A binder for this site on the plasmid stabilization protein from Methanobacteriaceae faced a mixed chemical problem. The surface was mostly helical, with leucines and aromatic rings lying among lysines and glutamates, so covering its nonpolar parts meant also accommodating charges that prefer water.

Target sequence: MNYKLFEHDKAKKFFKKHEKNKKLLLRINKEYKNILKNPFNSAYKELNSVKCPKCHRARVGNYRIIFYISERKGFIEIIDIIPRKDDYKLF

Starting nanobody sequence: EVQLVESGGGLVQPGRSLTLSCAASGSDFDVFAMGWYRQAPGKQRELVAAINIEGIKYADSVKGRFTISRDNAKNSIYLQMNSLRPEDTALYYCARLIRLGYPPDYWGQGTQVTVSS

In silico complex, binder last:
């Protein structure tokens, strides 16, 4: 099944905040492609969180992409992109 | 580095159709945004249509008449131009962007589209 990608506002704000860091943004783009290709890759750890049940995380350097797989709708929802040091703030 | 090669321009009568093509060299084509821009004589270059991983954007002046598409296997984008008008006359450029809203980092040389009787 080919998933479509939907970015939540927090993820869009991340791109705006880092707009001058083209290498970082390109690495995020590459990981979006990887997520769409295989969203169930075991490297994408499921988060055990009341705030985001069944959310997953993907590593990109010092950042994490937080995403949700909406299988019924056929979407990958990019919830947020956060620094590694801030993982605990989500949960 | 990256080369963008446009083709498909020409002289056509009003109301007719043209398809522009742009082939990109290099790897990771599908992670970039791609766009078609045009520049009419004496005017600034303007975005016509763009495509990225999230979707497609069109200039208001071409909505419903032009369609951008992407074939990642061929590292190519296309612009199907229907119901052409004299005001569509311009030099059309293929461009690559890291993300929509950023200046393109690579441009093609352009292909001329002339709509005239």
């Amino acid at each position: 099944m080919n998933y479509k990608l939907f970015e939540h506002d927090k993820a869009k704000k991340f791109f705006k905040k880092h707009e001058k860091n083209k290498k970082l943004l390109l690495r995020i783009n590459k990981e979006y492609k990887n997520i769409l290709k295989n969203p169930f890759n075991s490297a994408y750890k499921e988060l055990n969180s009341v705030k985001c049940p069944k959310c997953h995380r993907a590593r990109v350097g010092n950042y994490r992409i937080i995403f949700y797989i909406s299988e019924r709708k056929g979407f990958i929802e990019i919830i947020d992109i956060i620094p590694r040091k801030d993982d605990y703030k989500l949960f | 580095e990256v080369q963008l090669v446009e083709s498909g321009g020409g002289l056509v009568q009003p109301g007719r159709s043209l398809t522009l093509s742009c082939a990109a060299s290099g790897s990771d084509f599908d992670v970039f945004a791609m766009g078609w821009y045009r520049q009419a004589p004496g005017k600034q270059r303007e975005l016509v249509a763009a495509i990225n991983i999230e979707g497609i954007k069109y200039a208001d002046s071409v909505k419903g008449r032009f369609t951008i598409s992407r074939d990642n296997a061929k590292n190519s984008i296309y612009l199907q131009m229907n119901s052409l008008r004299p005001e569509d006359t311009a030099l059309y450029y293929c461009a690559r962007l890291i993300r929509l809203g950023y200046p393109p980092d690579y441009w093609g040389q352009g292909t001329q589209v002339t709509v005239s009787s």

The structures and binding outcomes described here all came from computation, and none was measured. Numbering runs sequentially along each chain and follows no antibody scheme.

At the start, the binder's CDR1 (D28, D30, V31, F32) lay along target L26, N29, K30 and K33. Its CDR2 (I53, E54) met target L5, E7, Y32 and L36, while its CDR3 (I98, R99, Y102) reached target E7, F15, E19, L25 and N29.

## Round 1: V31I and I98T

With V31I and I98T, the nanobody was predicted to bind worse than the starting design, which remained the current lead. Binder V31 had rested against target N29 and K30, and binder I98 against target L25, each making a backbone hydrogen bond to N29. The variant could not be placed reliably, so its contacts could not show which substitution was responsible.

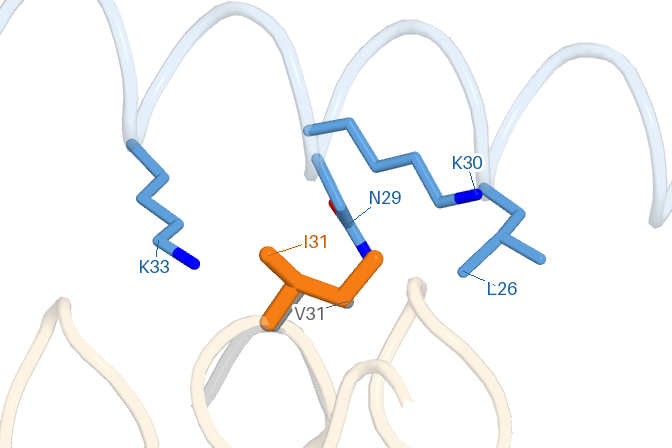
V31I overlaid on the earlier pose, with the old side chain gray, the new one orange, and target L26, N29, K30 and K33 blue. Throughout, dashed lines are the polar contacts of just the one model drawn; the text follows the consensus of the predictions, so the two can differ.

## Round 2: E54V and Y102F

E54V and Y102F together were predicted to strengthen binding, and both were carried forward. Binder E54 had held its negative charge near target E7; valine removed that likely repulsion while still touching target L5. Binder Y102 had packed against target E19, whereas phenylalanine also reached F15 and L25, nonpolar neighbors suited to a ring without a hydroxyl. Either change could have supplied the gain.

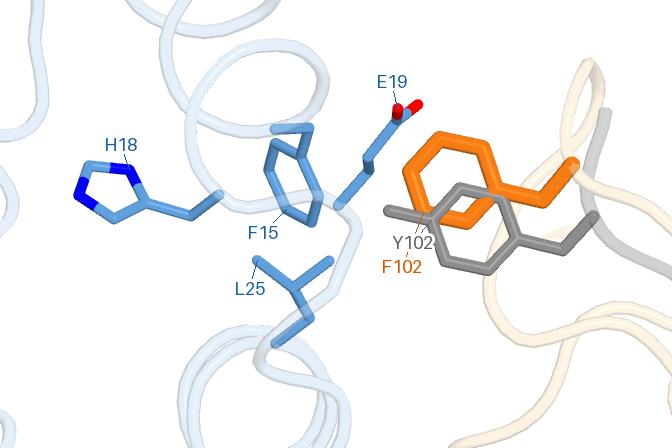
Y102F beside target F15, H18, E19 and L25.

## Round 3: V31I and V54I

The variant carrying V31I and V54I outperformed the current lead in silico and replaced it. Binder I31 kept the backbone hydrogen bond and packed against target N29 as well as K30, while binder I54 extended from target L5 to E7. An extra carbon plausibly filled space at one or both positions. This also made I98T the likelier liability in round 1.

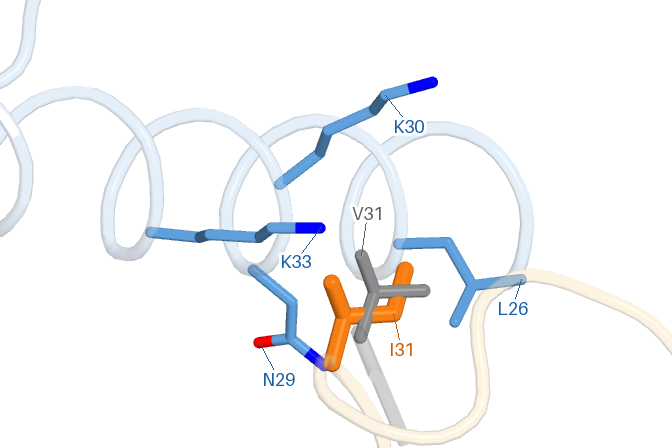
V31I among target L26, N29, K30 and K33.

## Round 4: I53L and R99S

After I53L and R99S, predicted binding was far weaker. Binder I53 had lain against target Y32, K33 and L36, and binder R99 had formed a salt bridge with target E7 while leaning on F15. No dependable pose emerged. Serine lacks arginine's charge and reach, a plausible cause, although the reshaped side chain at 53 may have contributed.

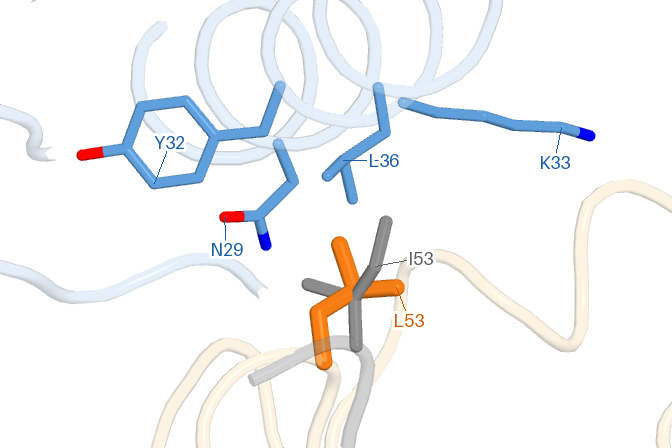
I53L near target N29, Y32, K33 and L36.

## Round 5: I98V

I98V alone left predicted binding about the same and was not kept. Like isoleucine, the binder's valine touched target K22 and L26 and preserved the backbone hydrogen bond to N29. It also met target L25, without evident benefit.

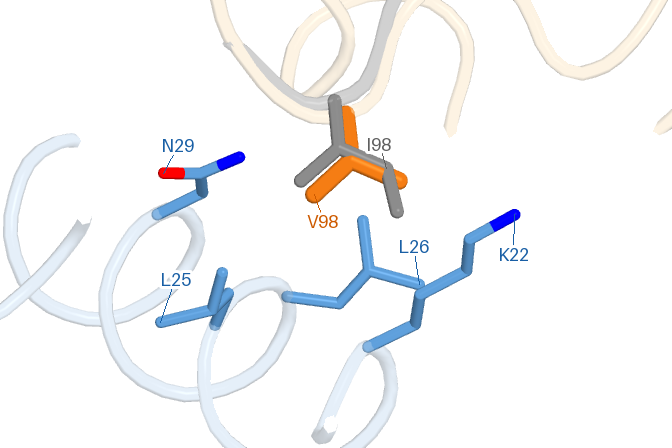
I98V facing target K22, L25, L26 and N29.

## Round 6: I98L and F102H

Combining I98L with F102H was predicted to weaken binding greatly. Binder L98 made the same contacts as valine had, but binder H102 lost target F15 and L25, retaining only E19. The more polar ring probably suited that hydrophobic patch poorly, though a cost from leucine could not be excluded.

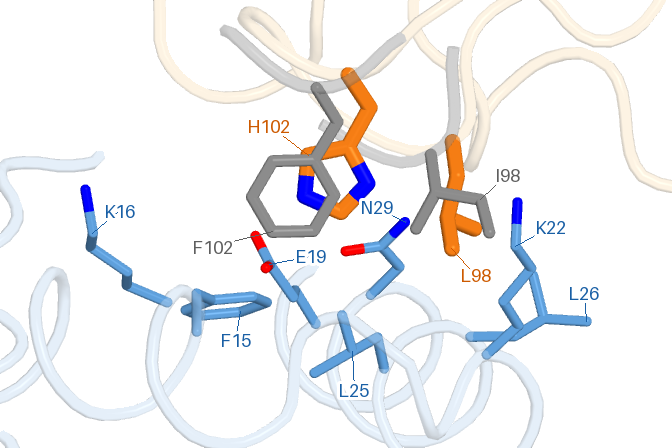
I98L and F102H with target F15, E19, K22, L25, L26 and N29.

## Round 7: F32L and I54L

The F32L and I54L variant underperformed in silico. Binder L32 still met target L26, and binder L54 still met target L5 and E7, but the binder's neighboring I53 lost its contact with target Y32. Since both positions stayed hydrophobic, side-chain shape seemed to matter at one or both.

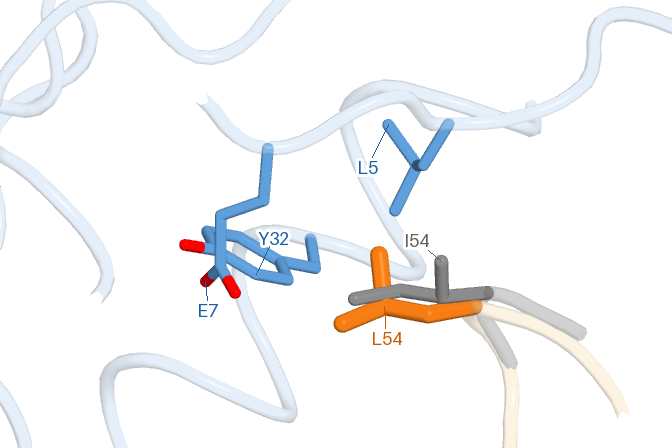
I54L alongside target L5, E7 and Y32.

## Round 8: F32I

With F32I by itself, predicted binding was weaker. The binder's phenylalanine had packed against target L26, which isoleucine only grazed. A salt bridge appeared between binder D105 and target K22, but apparently did not make up for losing the broad aromatic face.

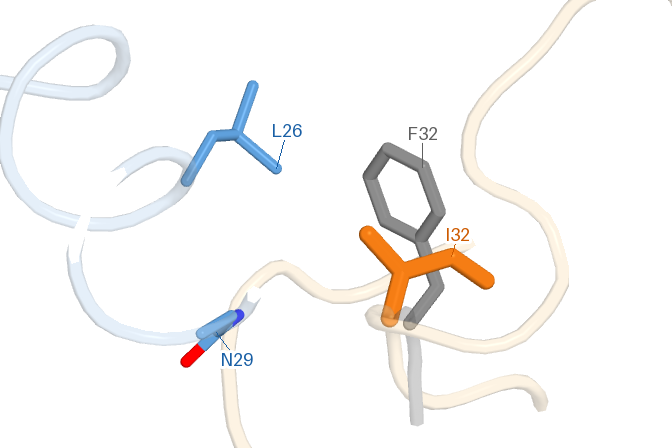
F32I next to target L26 and N29.

## Round 9: I31W

I31W gave a design predicted to bind far worse. Binder I31 had fitted against target N29 and K30, with a backbone hydrogen bond to N29, and the tryptophan variant had no trustworthy placement. An indole was probably too bulky for a position so close to the helix.

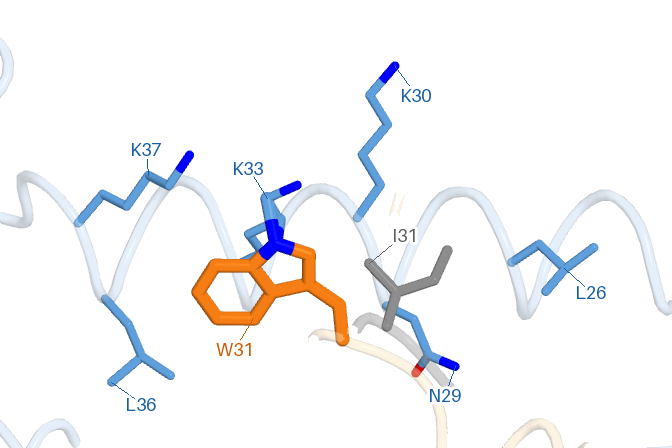
I31W amid target L26, N29, K30, K33, L36 and K37.

## Round 10: D30E

D30E performed on a par with the current lead in silico, so aspartate stayed. Either acid on the binder packed against target K33 and formed a salt bridge with it. The flexible lysine could presumably accommodate both lengths.

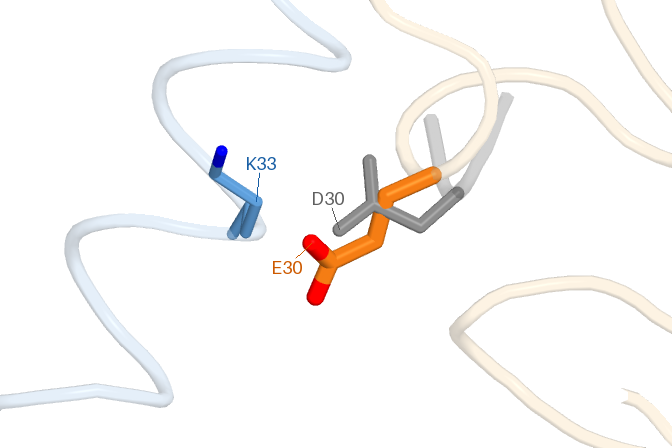
D30E opposite target K33.

## Round 11: I98L and R99L

Predicted binding was much weaker with I98L and R99L. Binder I98 had engaged target K22, L26 and N29, and binder R99 target E7 and F15, but the new complex was too uncertain to interpret. Leucine at 99 could not replace the salt bridge, echoing round 4. However, I98L was also present in the large decline of round 6, so both substitutions remained suspect.

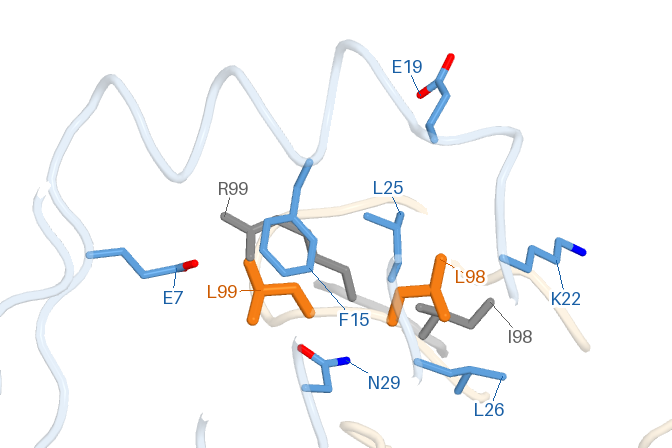
I98L and R99L near target E7, F15, K22, L25, L26 and N29.

## Round 12: F32I and I98V

F32I paired with I98V was predicted to weaken binding. As before, binder I32 scarcely reached target L26, binder V98 kept its packing and backbone hydrogen bond, and binder D105 paired with target K22. The single substitutions in rounds 5 and 8 pointed to F32I as the cause.

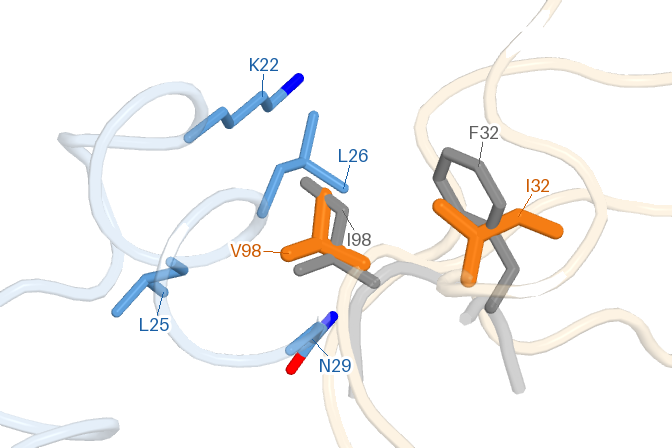
I98V and F32I beside target K22, L25, L26 and N29.

## Round 13: F32W and F102D

With F32W and F102D, the design underperformed in silico by a wide margin. Binder F32 had covered target L26, and binder F102 target F15, E19 and L25; their replacements yielded no credible pose. Aspartate would have brought a negative charge beside E19 and onto a nonpolar patch, while tryptophan may have crowded its own site.

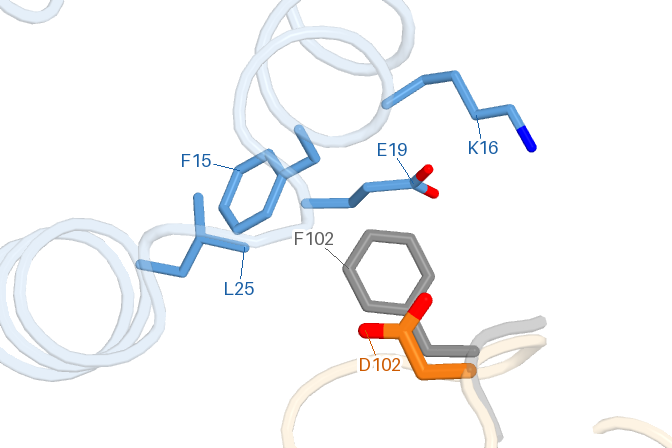
F102D with target F15, K16, E19 and L25.

## Round 14: N52G

The N52G variant was predicted to bind better and became the current lead. Neither residue at binder position 52 touched the target consistently, but the neighbors shifted: binder I53 gained target N29 and lost L36, and binder I54 gained target Y32. Binder D30 also lost its salt bridge to target K33. The benefit looked indirect, perhaps because glycine's small size and backbone freedom let CDR2 settle differently.

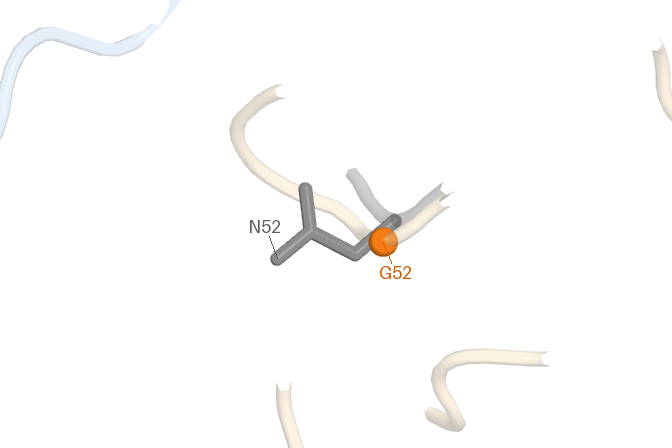
N52G, with no target residue near enough to be drawn.

## Round 15: D30E

On this new background, D30E again made no appreciable difference to predicted binding and was set aside. Both binder side chains lay against target K33 without a salt bridge, so the added length did not restore that pairing.

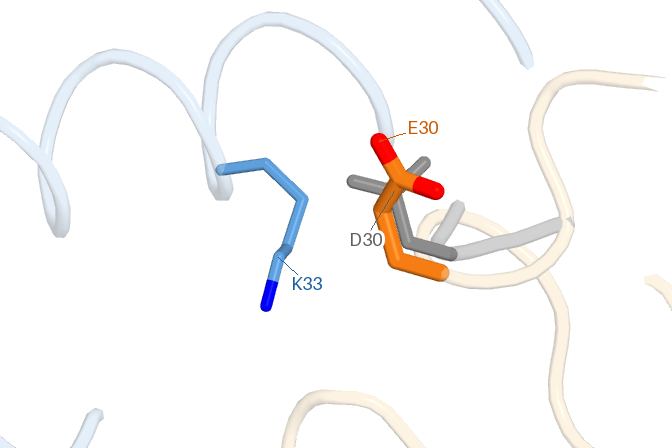
D30E alongside target K33.

## Round 16: D28E

Predicted binding was essentially unchanged by D28E, and the current lead stood. Binder D28 had only brushed target K30, whereas glutamate formed a salt bridge with it. Competition from water may explain why this brought no clear gain.

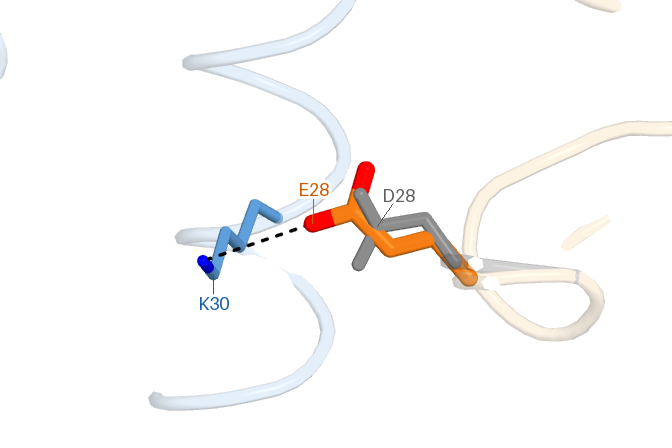
D28E near target K30.

## What the predictions favored

The best design overall came from round 14. It carried V31I, N52G, E54I (by way of valine) and Y102F, and was predicted to bind far better than the start, with a confidently modelled interface.

Final sequence: EVQLVESGGGLVQPGRSLTLSCAASGSDFDIFAMGWYRQAPGKQRELVAAIGIIGIKYADSVKGRFTISRDNAKNSIYLQMNSLRPEDTALYYCARLIRLGFPPDYWGQGTQVTVSS

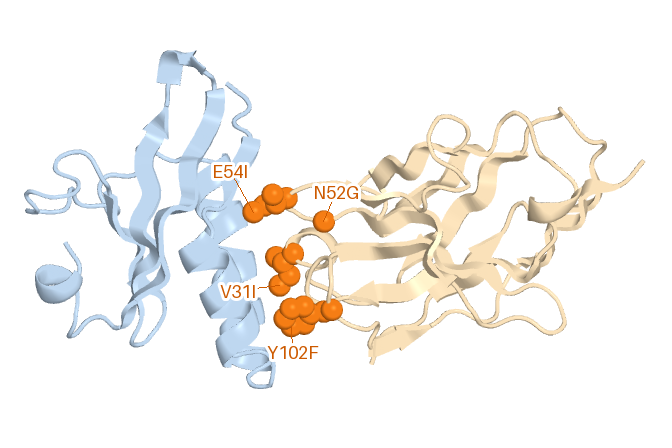
The final complex, with the target pale blue, the binder pale orange, and side chains that differ from the start as orange spheres.

The predictions favored closely fitted hydrophobic side chains on the binder. Around target N29, that meant isoleucine at 31 and isoleucine or valine at 98, both positions making backbone hydrogen bonds. Phenylalanine was preferred at 32, over target L26, and at 102, against target F15, E19 and L25. In CDR2, the best arrangement had glycine at 52 and isoleucines at 53 and 54. Binder R99, paired with target E7, appeared worth keeping, although it was never changed alone. Lengthening the acids at 28 and 30 made little difference.

The predictions disfavored tryptophan at 31 and isoleucine at 32. Less directly, since the evidence came from paired substitutions, they argued against an acid at 54 beside target E7, polar side chains at 98 or 102, loss of the charge at 99, and leucine in place of the isoleucines at 53, 54 and 98.